User: A tryptophan on one helix marks the site on my target, the ribbon-helix-helix protein CopG domain-containing protein from Sphingomonadales. The binder is a 69-residue minibinder.

Target: MSNEKPSPGRKLKRISVSLQEDQYIGLEEIAEDMGIGLSDAAREAINSYLLKEHWGNTVGKLAEAEIAKGLTNEAVLEKVLAKFPHAKTSRESIAWYRSMMRRDDPTIPTDREARVRTEG

Starting binder: MSKKEKLREFAKQVVAYLKNGEKPEDFTDETLESFSELFKKIAEKIKGKSDEEAVKIALKEFYEKGFFQ

In silico complex, binder last:
């Protein structure tokens, strides 16, 4: 059980794991390269594995699917957080997914175009 | 290009824009609106930092916003 308080009414659970040296070095390199902490890198790797192997779809794949359906960034965010309530997903990350998709497929609507469709 | 490399390139573009005014062509008005609060936060944190250090700061902010998921 963690001694740190990440949020009211919640506690992080703590485990100890031994890593193979190449796993440790790889995480350390990613953390340094991305400017994040080692614990953050490890936690994100665990989240990615669980989303992929246990829950069937990653957050990014869900976001991309809903963007392709023509939903606004706000609507996509709501659906992502409904399915993955602990995800760090934000309005900005949805906007980034949309911008990347639009580079490859200009028929993907902008957020403004999606808002017009939703209201009209 | 991997997702990690795409995010690093985006961070470089953002730093160049915020520090040097170098606006990429694909930073449309919608892009700037979508990232306005995030860019404001990054701009404050990269003052006085080298370009390399600024890129790492931007990547950390992207991580906090769920870009790596």
């Amino acid at each position: 059980m963690s001694n740190e308080k990440p949020s009211p009414g919640r506690k992080l659970k703590r485990i100890s794991v031994s890593l193979q040296e190449d796993q440790y070095i790889g995480l350390e390199e990613i953390a340094e390269d991305m400017g994040i902490g080692l614990s953050d890198a490890a936690r994100e790797a665990i989240n990615s594995y669980l989303l992929k192997e246990h829950w069937g779809n990653t957050v990014g794949k869900l976001a991309e699917a809903e963007i392709a359906k023509g939903l606004t960034n706000e609507a996509v965010l709501e659906k992502v957080l409904a399915k993955f309530p602990h995800a760090k997903t934000s309005r900005e990350s949805i906007a980034w997914y949309r911008s990347m998709m639009r580079r490859d497929d200009p028929t993907i609507p902008t957020d403004r175009e999606a808002r017009v469709r939703t209201e009209g | 290009m991997s997702k990690k490399e795409k995010l690093r390139e985006f961070a470089k573009q953002v730093v160049a824009y915020l520090k040097n005014g170098e606006k990429p062509e694909d930073f449309t008005d919608e892009t700037l609106e979508s990232f306005s609060e995030l860019f404001k936060k990054i701009a404050e944190k990269i003052k006085g930092k080298s370009d390399e250090e600024a890129v790492k700061i931007a990547l950390k902010e992207f991580y906090e916003k769920g870009f790596f998921q």

Model: Every outcome here is a prediction drawn from modelled target-binder complexes, so neither structures nor results are measured. At the start, binder K3, K6, L7, F10, F35 and F67 gather around that tryptophan, target W96. Each round compares a binder substitution with the incumbent, the best design so far.

User: Rate Q69->N as positive, negative, or null for predicted affinity.

Model: Null, most likely. The shorter amide at the binder's tail keeps target V59 and a hydrogen bond to T89. It gives up target A87 and K88 but bonds to Y97 through its backbone, perhaps an even trade.

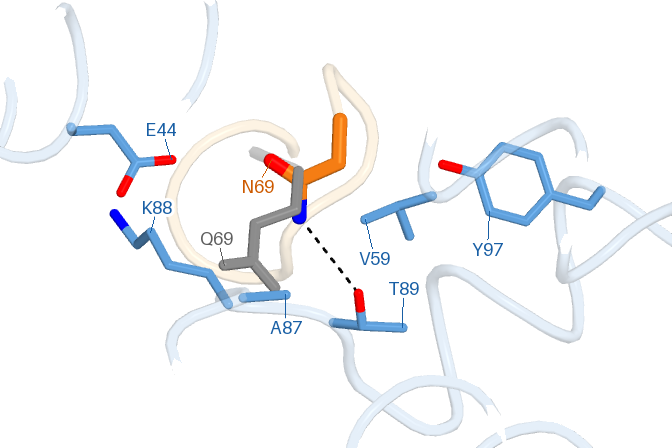
Q69->N, old side chain gray and new orange, with target residues including V59, T89 and Y97 in blue. Here and below, any dashes link polar atoms that lie close in one sampled model; the text goes by what most predictions agree on, which may be fewer bonds.

User: Verdict on E64->Y?

Model: Neutral, as modelled. In binder helix 3, glutamate only grazes target K88, and tyrosine does little more, brushing D40 and K88.

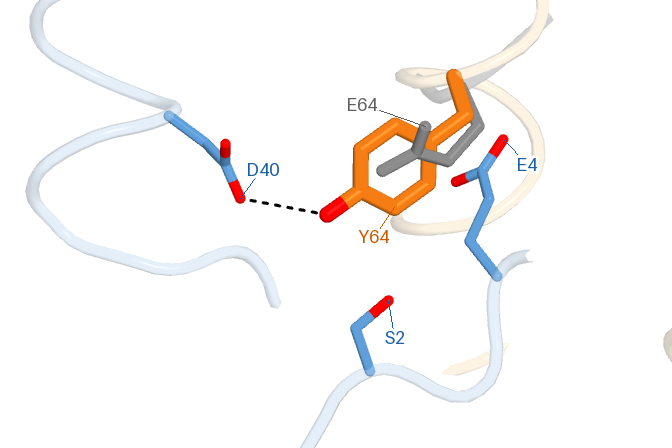
E64->Y with target S2, E4 and D40.

User: Say whether G66->Y hurts or helps binding.

Model: It is predicted to hurt badly. This loop glycine lightly touches target K88, T89, S93 and Y97. With tyrosine, the binder cannot be placed reliably, possibly because the ring has no room.

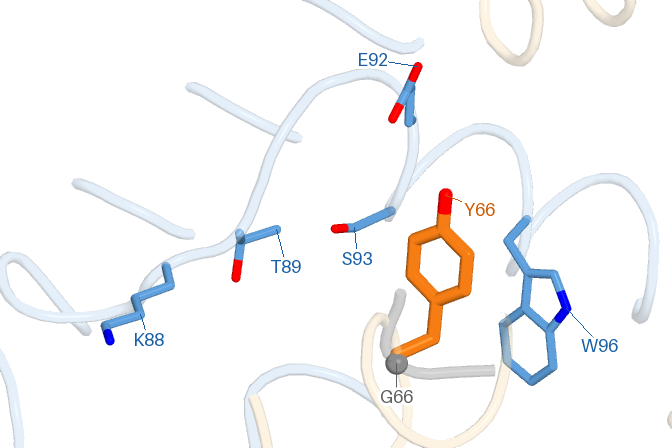
G66->Y with target K88, T89, E92, S93 and W96.

User: Does the K6->R variant hold on more tightly?

Model: Seemingly not; its predicted grip stays similar. In helix 1, arginine leaves target W96 for M100 and a salt bridge with D104. It also nears positive target R103, and binder K3 loses W96, so gains and costs may cancel.

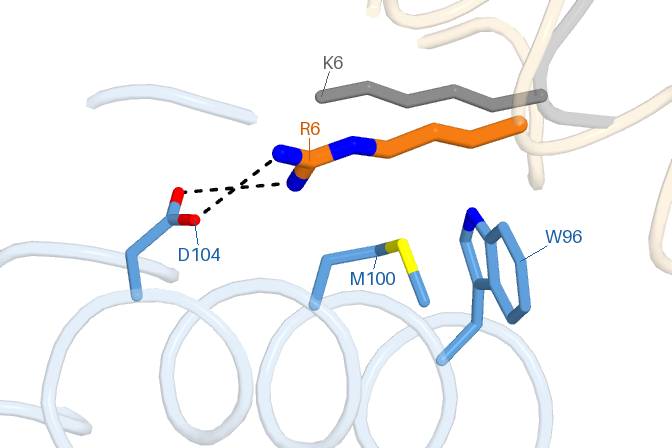
K6->R with target W96, M100 and D104.

User: Tag G66->L as better, worse or tie.

Model: Worse, by prediction. Glycine's light contacts again give way to an uncertain binding geometry. Since both leucine and tyrosine lose, the loop probably needs glycine's small size or backbone freedom.

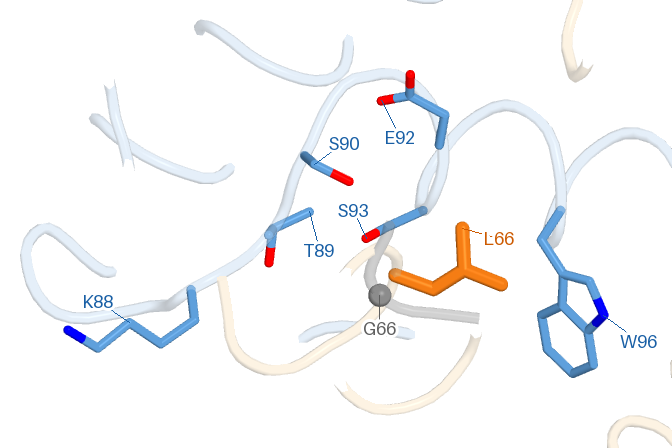
G66->L with target K88, T89, S90 and S93.

User: Does K4->F weaken binding?

Model: No, computed binding looks unaffected. This helix 1 lysine rests against target M34. Phenylalanine keeps that contact and adds target D33, while binder K6 slips off W96.

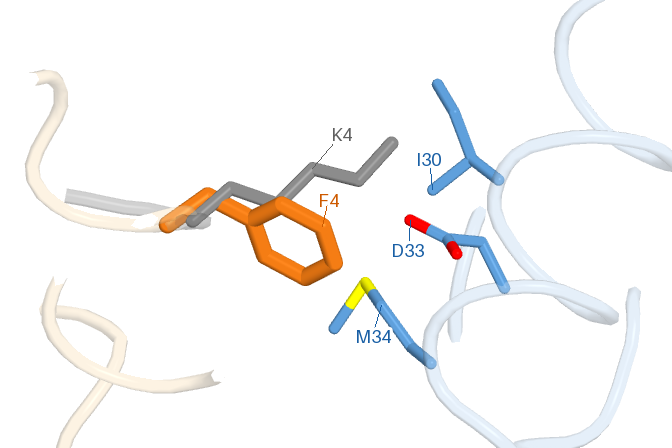
K4->F with target I30, D33 and M34.

User: Is K4->Y positive, negative, or null for affinity?

Model: Null is the prediction. Tyrosine also lies against target M34 and D33, adding a hydrogen bond to D33, and binder Y63 gains one to target E44. Extra contacts on this flank seem to count for little.

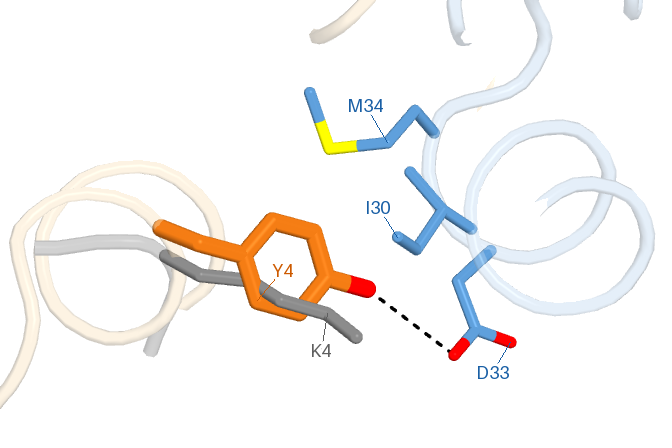
K4->Y with target I30, D33 and M34.

User: Verdict on E30->N?

Model: Predicted neutral. The helix 2 glutamate hydrogen-bonds to target T110 and the backbone of D111, whereas asparagine merely leans on T110. Those bonds appear dispensable, perhaps because water replaces them readily.

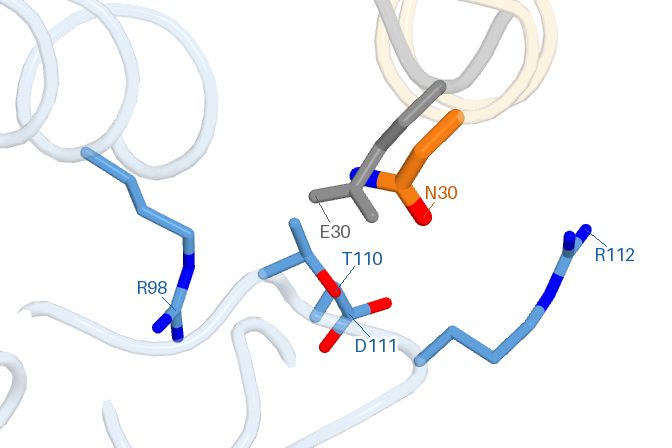
E30->N with target T110, D111 and R112.

User: Does L38->N hurt or help?

Model: It hurts, in the prediction. Leucine in helix 2 lies against target E92, while the asparagine variant yields no trustworthy placement. A polar amide may be a poor replacement for nonpolar packing, or may unsettle the helix.

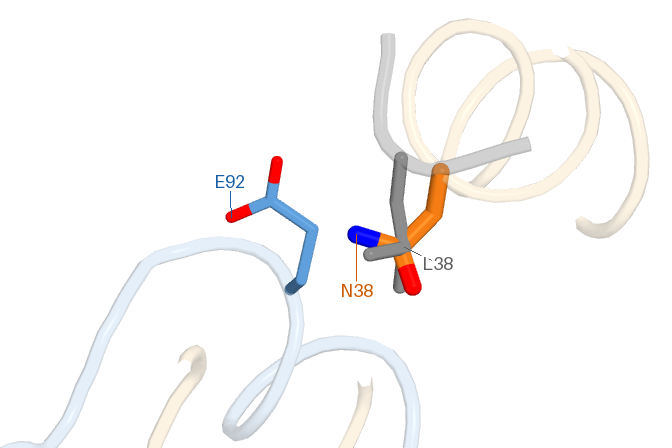
L38->N with target E92.

User: Does T31->F tighten the hold?

Model: Seemingly not; the modelled grip is much the same. Threonine in helix 2 has no lasting target contact. Phenylalanine reaches target S99, but binder E30 loses its packing against T110 and D111. The starting design remains the incumbent.

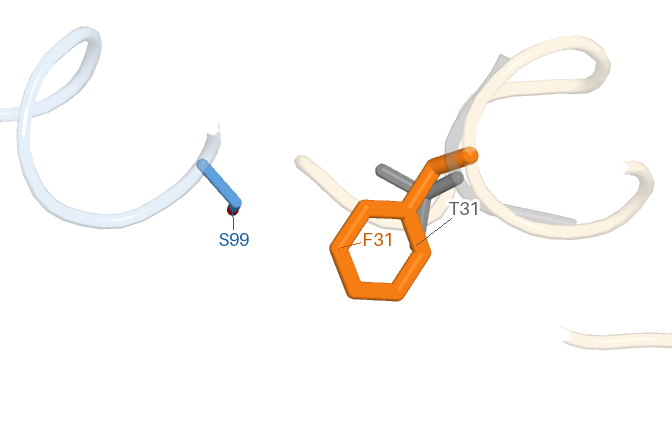
T31->F with target S99.

User: Tag Q13->E as better, worse or tie.

Model: Better, by a large predicted margin. Glutamine in helix 1 only skims target R103, while glutamate, similar in size but negative, forms a salt bridge with it. The binder also shifts: its K6 pairs with target D104, its F10 meets M100, and its E30 moves its packing from T110 and D111 to R112. Binder Y63 stops leaning on target K88. The new charge pair plausibly anchors this arrangement, and the variant becomes the incumbent.

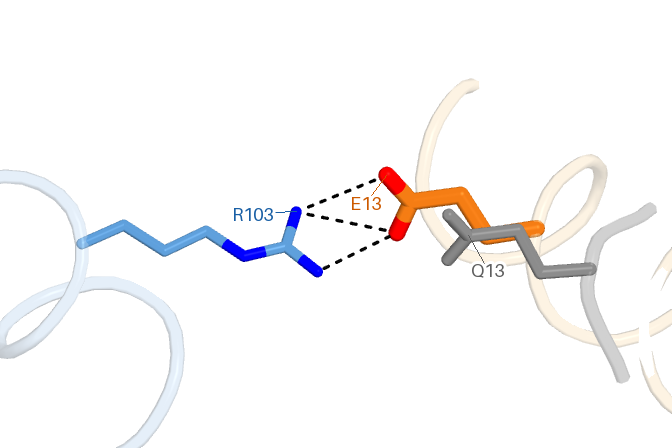
Q13->E with target R103.

User: Does F68->P weaken binding?

Model: No, it is predicted to strengthen it. In the incumbent, this loop phenylalanine has no stable partner on the target, whereas proline sits against W96 and Y97. Proline rings pack well on aromatic faces and restrict the backbone, and either effect could help. Binder K3 gains a salt bridge with target E64 while losing its hydrogen bond to Y97. The binder's own E64 loses a salt bridge with target K88, and its Q69 leaves V59. P68 joins E13 in the incumbent.

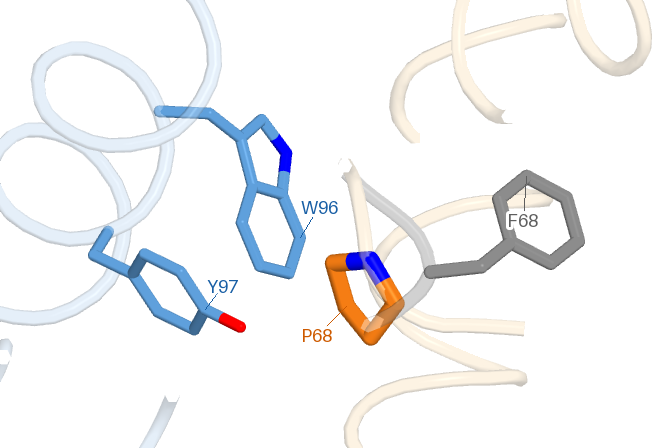
F68->P with target W96 and Y97.

User: Rate L7->F as positive, negative, or null for predicted affinity.

Model: Negative, most likely. Both side chains reach target W96 from helix 1, so the contacts do not explain the loss. The larger, stiffer ring may simply fit less well.

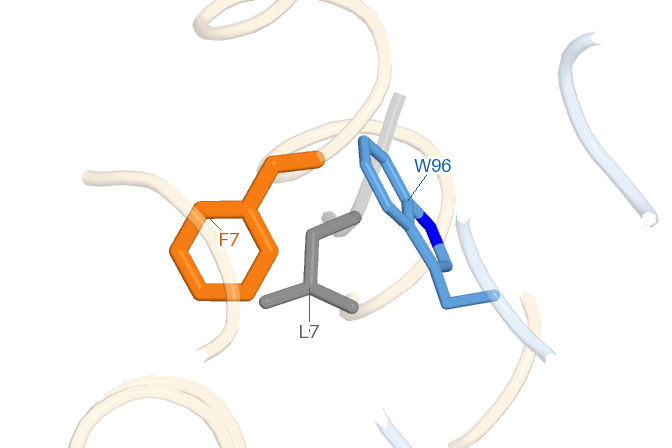
L7->F with target W96.

User: Verdict on K6->V?

Model: Neutral, as computed. Valine keeps target W96 and swaps lysine's salt bridge with D104 for nonpolar contact with M100. Together with the arginine round, this suggests a tolerant position. Lysine stays.

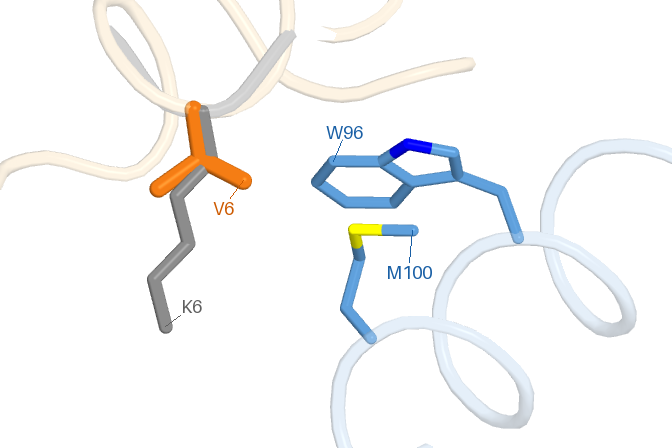
K6->V with target W96 and M100, the old binder overlaid on the new pose.

User: Say whether F35->I hurts or helps.

Model: It is expected to hurt. From helix 2, phenylalanine spans target E92, A95 and W96. Isoleucine keeps the first two but misses W96, and that lost aromatic contact is the likely cost, even though binder E30 regains target T110.

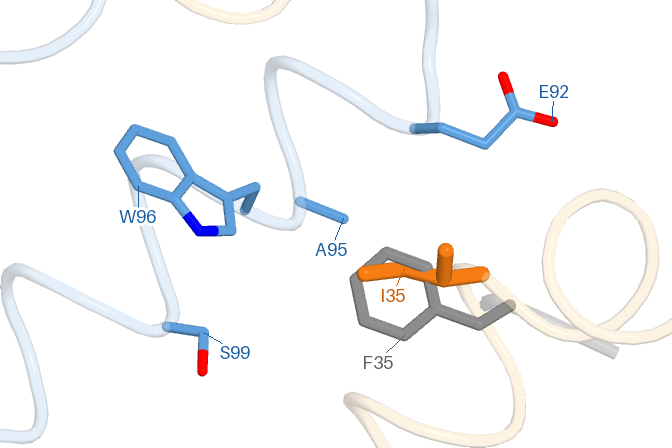
F35->I with target E92, A95, W96 and S99.

User: Does the E64->K variant hold on more tightly?

Model: Seemingly yes, in the prediction. The incumbent's glutamate has no consistent target contact, and lysine only brushes target K88, so direct contacts offer no explanation. Longer-range electrostatics or an effect on the binder's own helix 3 might contribute. K64 is carried forward.

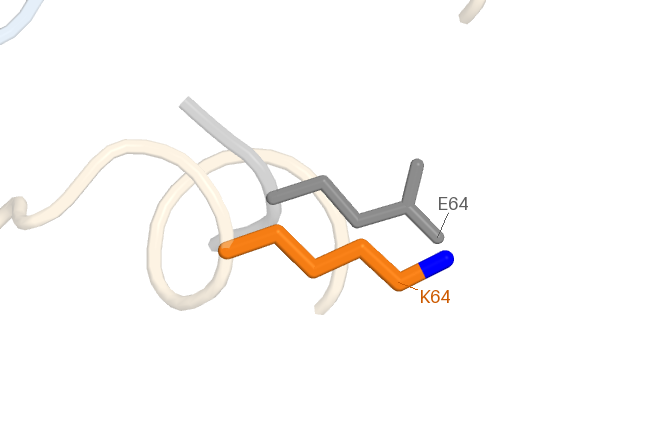
E64->K, with no target residue near enough to draw.

User: Does K65->D weaken binding?

Model: Yes, predicted binding weakens. At the end of helix 3, both residues make backbone hydrogen bonds to target S90 and S93. Lysine also lies along S90 and E92, whereas aspartate loses that packing and puts a negative charge beside E92, which probably repels it. Binder E30 also loses its packing on target D111.

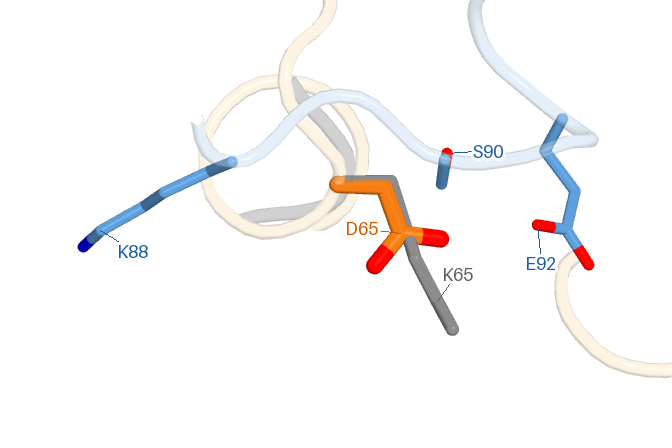
K65->D with target K88, S90 and E92.

User: Which design comes out best overall?

Model: The one carrying Q13->E/E64->K/F68->P. It is predicted to bind far better than the start, with a confidently modelled interface.

Final binder: MSKKEKLREFAKEVVAYLKNGEKPEDFTDETLESFSELFKKIAEKIKGKSDEEAVKIALKEFYKKGFPQ

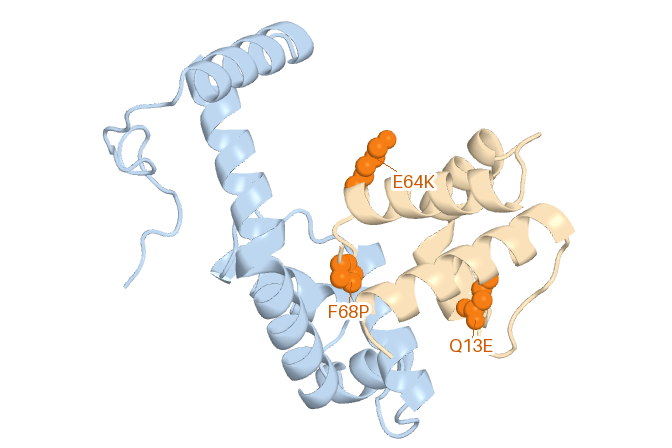
The whole final complex, target pale blue and binder pale orange, with the side chains of Q13->E/E64->K/F68->P as orange spheres.

User: What does this target want from a binder?

Model: The predictions favor a largely nonpolar collar around target W96, built from binder L7, F10, F35, F67 and P68, with charge pairs around it. Leucine suits position 7, an aromatic ring suits 35, and proline suits 68. The largest gain comes from an acidic side chain at 13, which joins binder D26 at target R103. Near target E92, the predictions favor leucine at 38 and lysine at 65, with glycine at 66. Lysine is also preferred at 64, for unclear reasons.

They argue against bulk at binder position 66, phenylalanine at 7, isoleucine at 35, a small amide at 38 and negative charge at 65. The substitutions tried at 4, 6, 30, 31 and 69 change little, so an added contact does not by itself mean better predicted binding.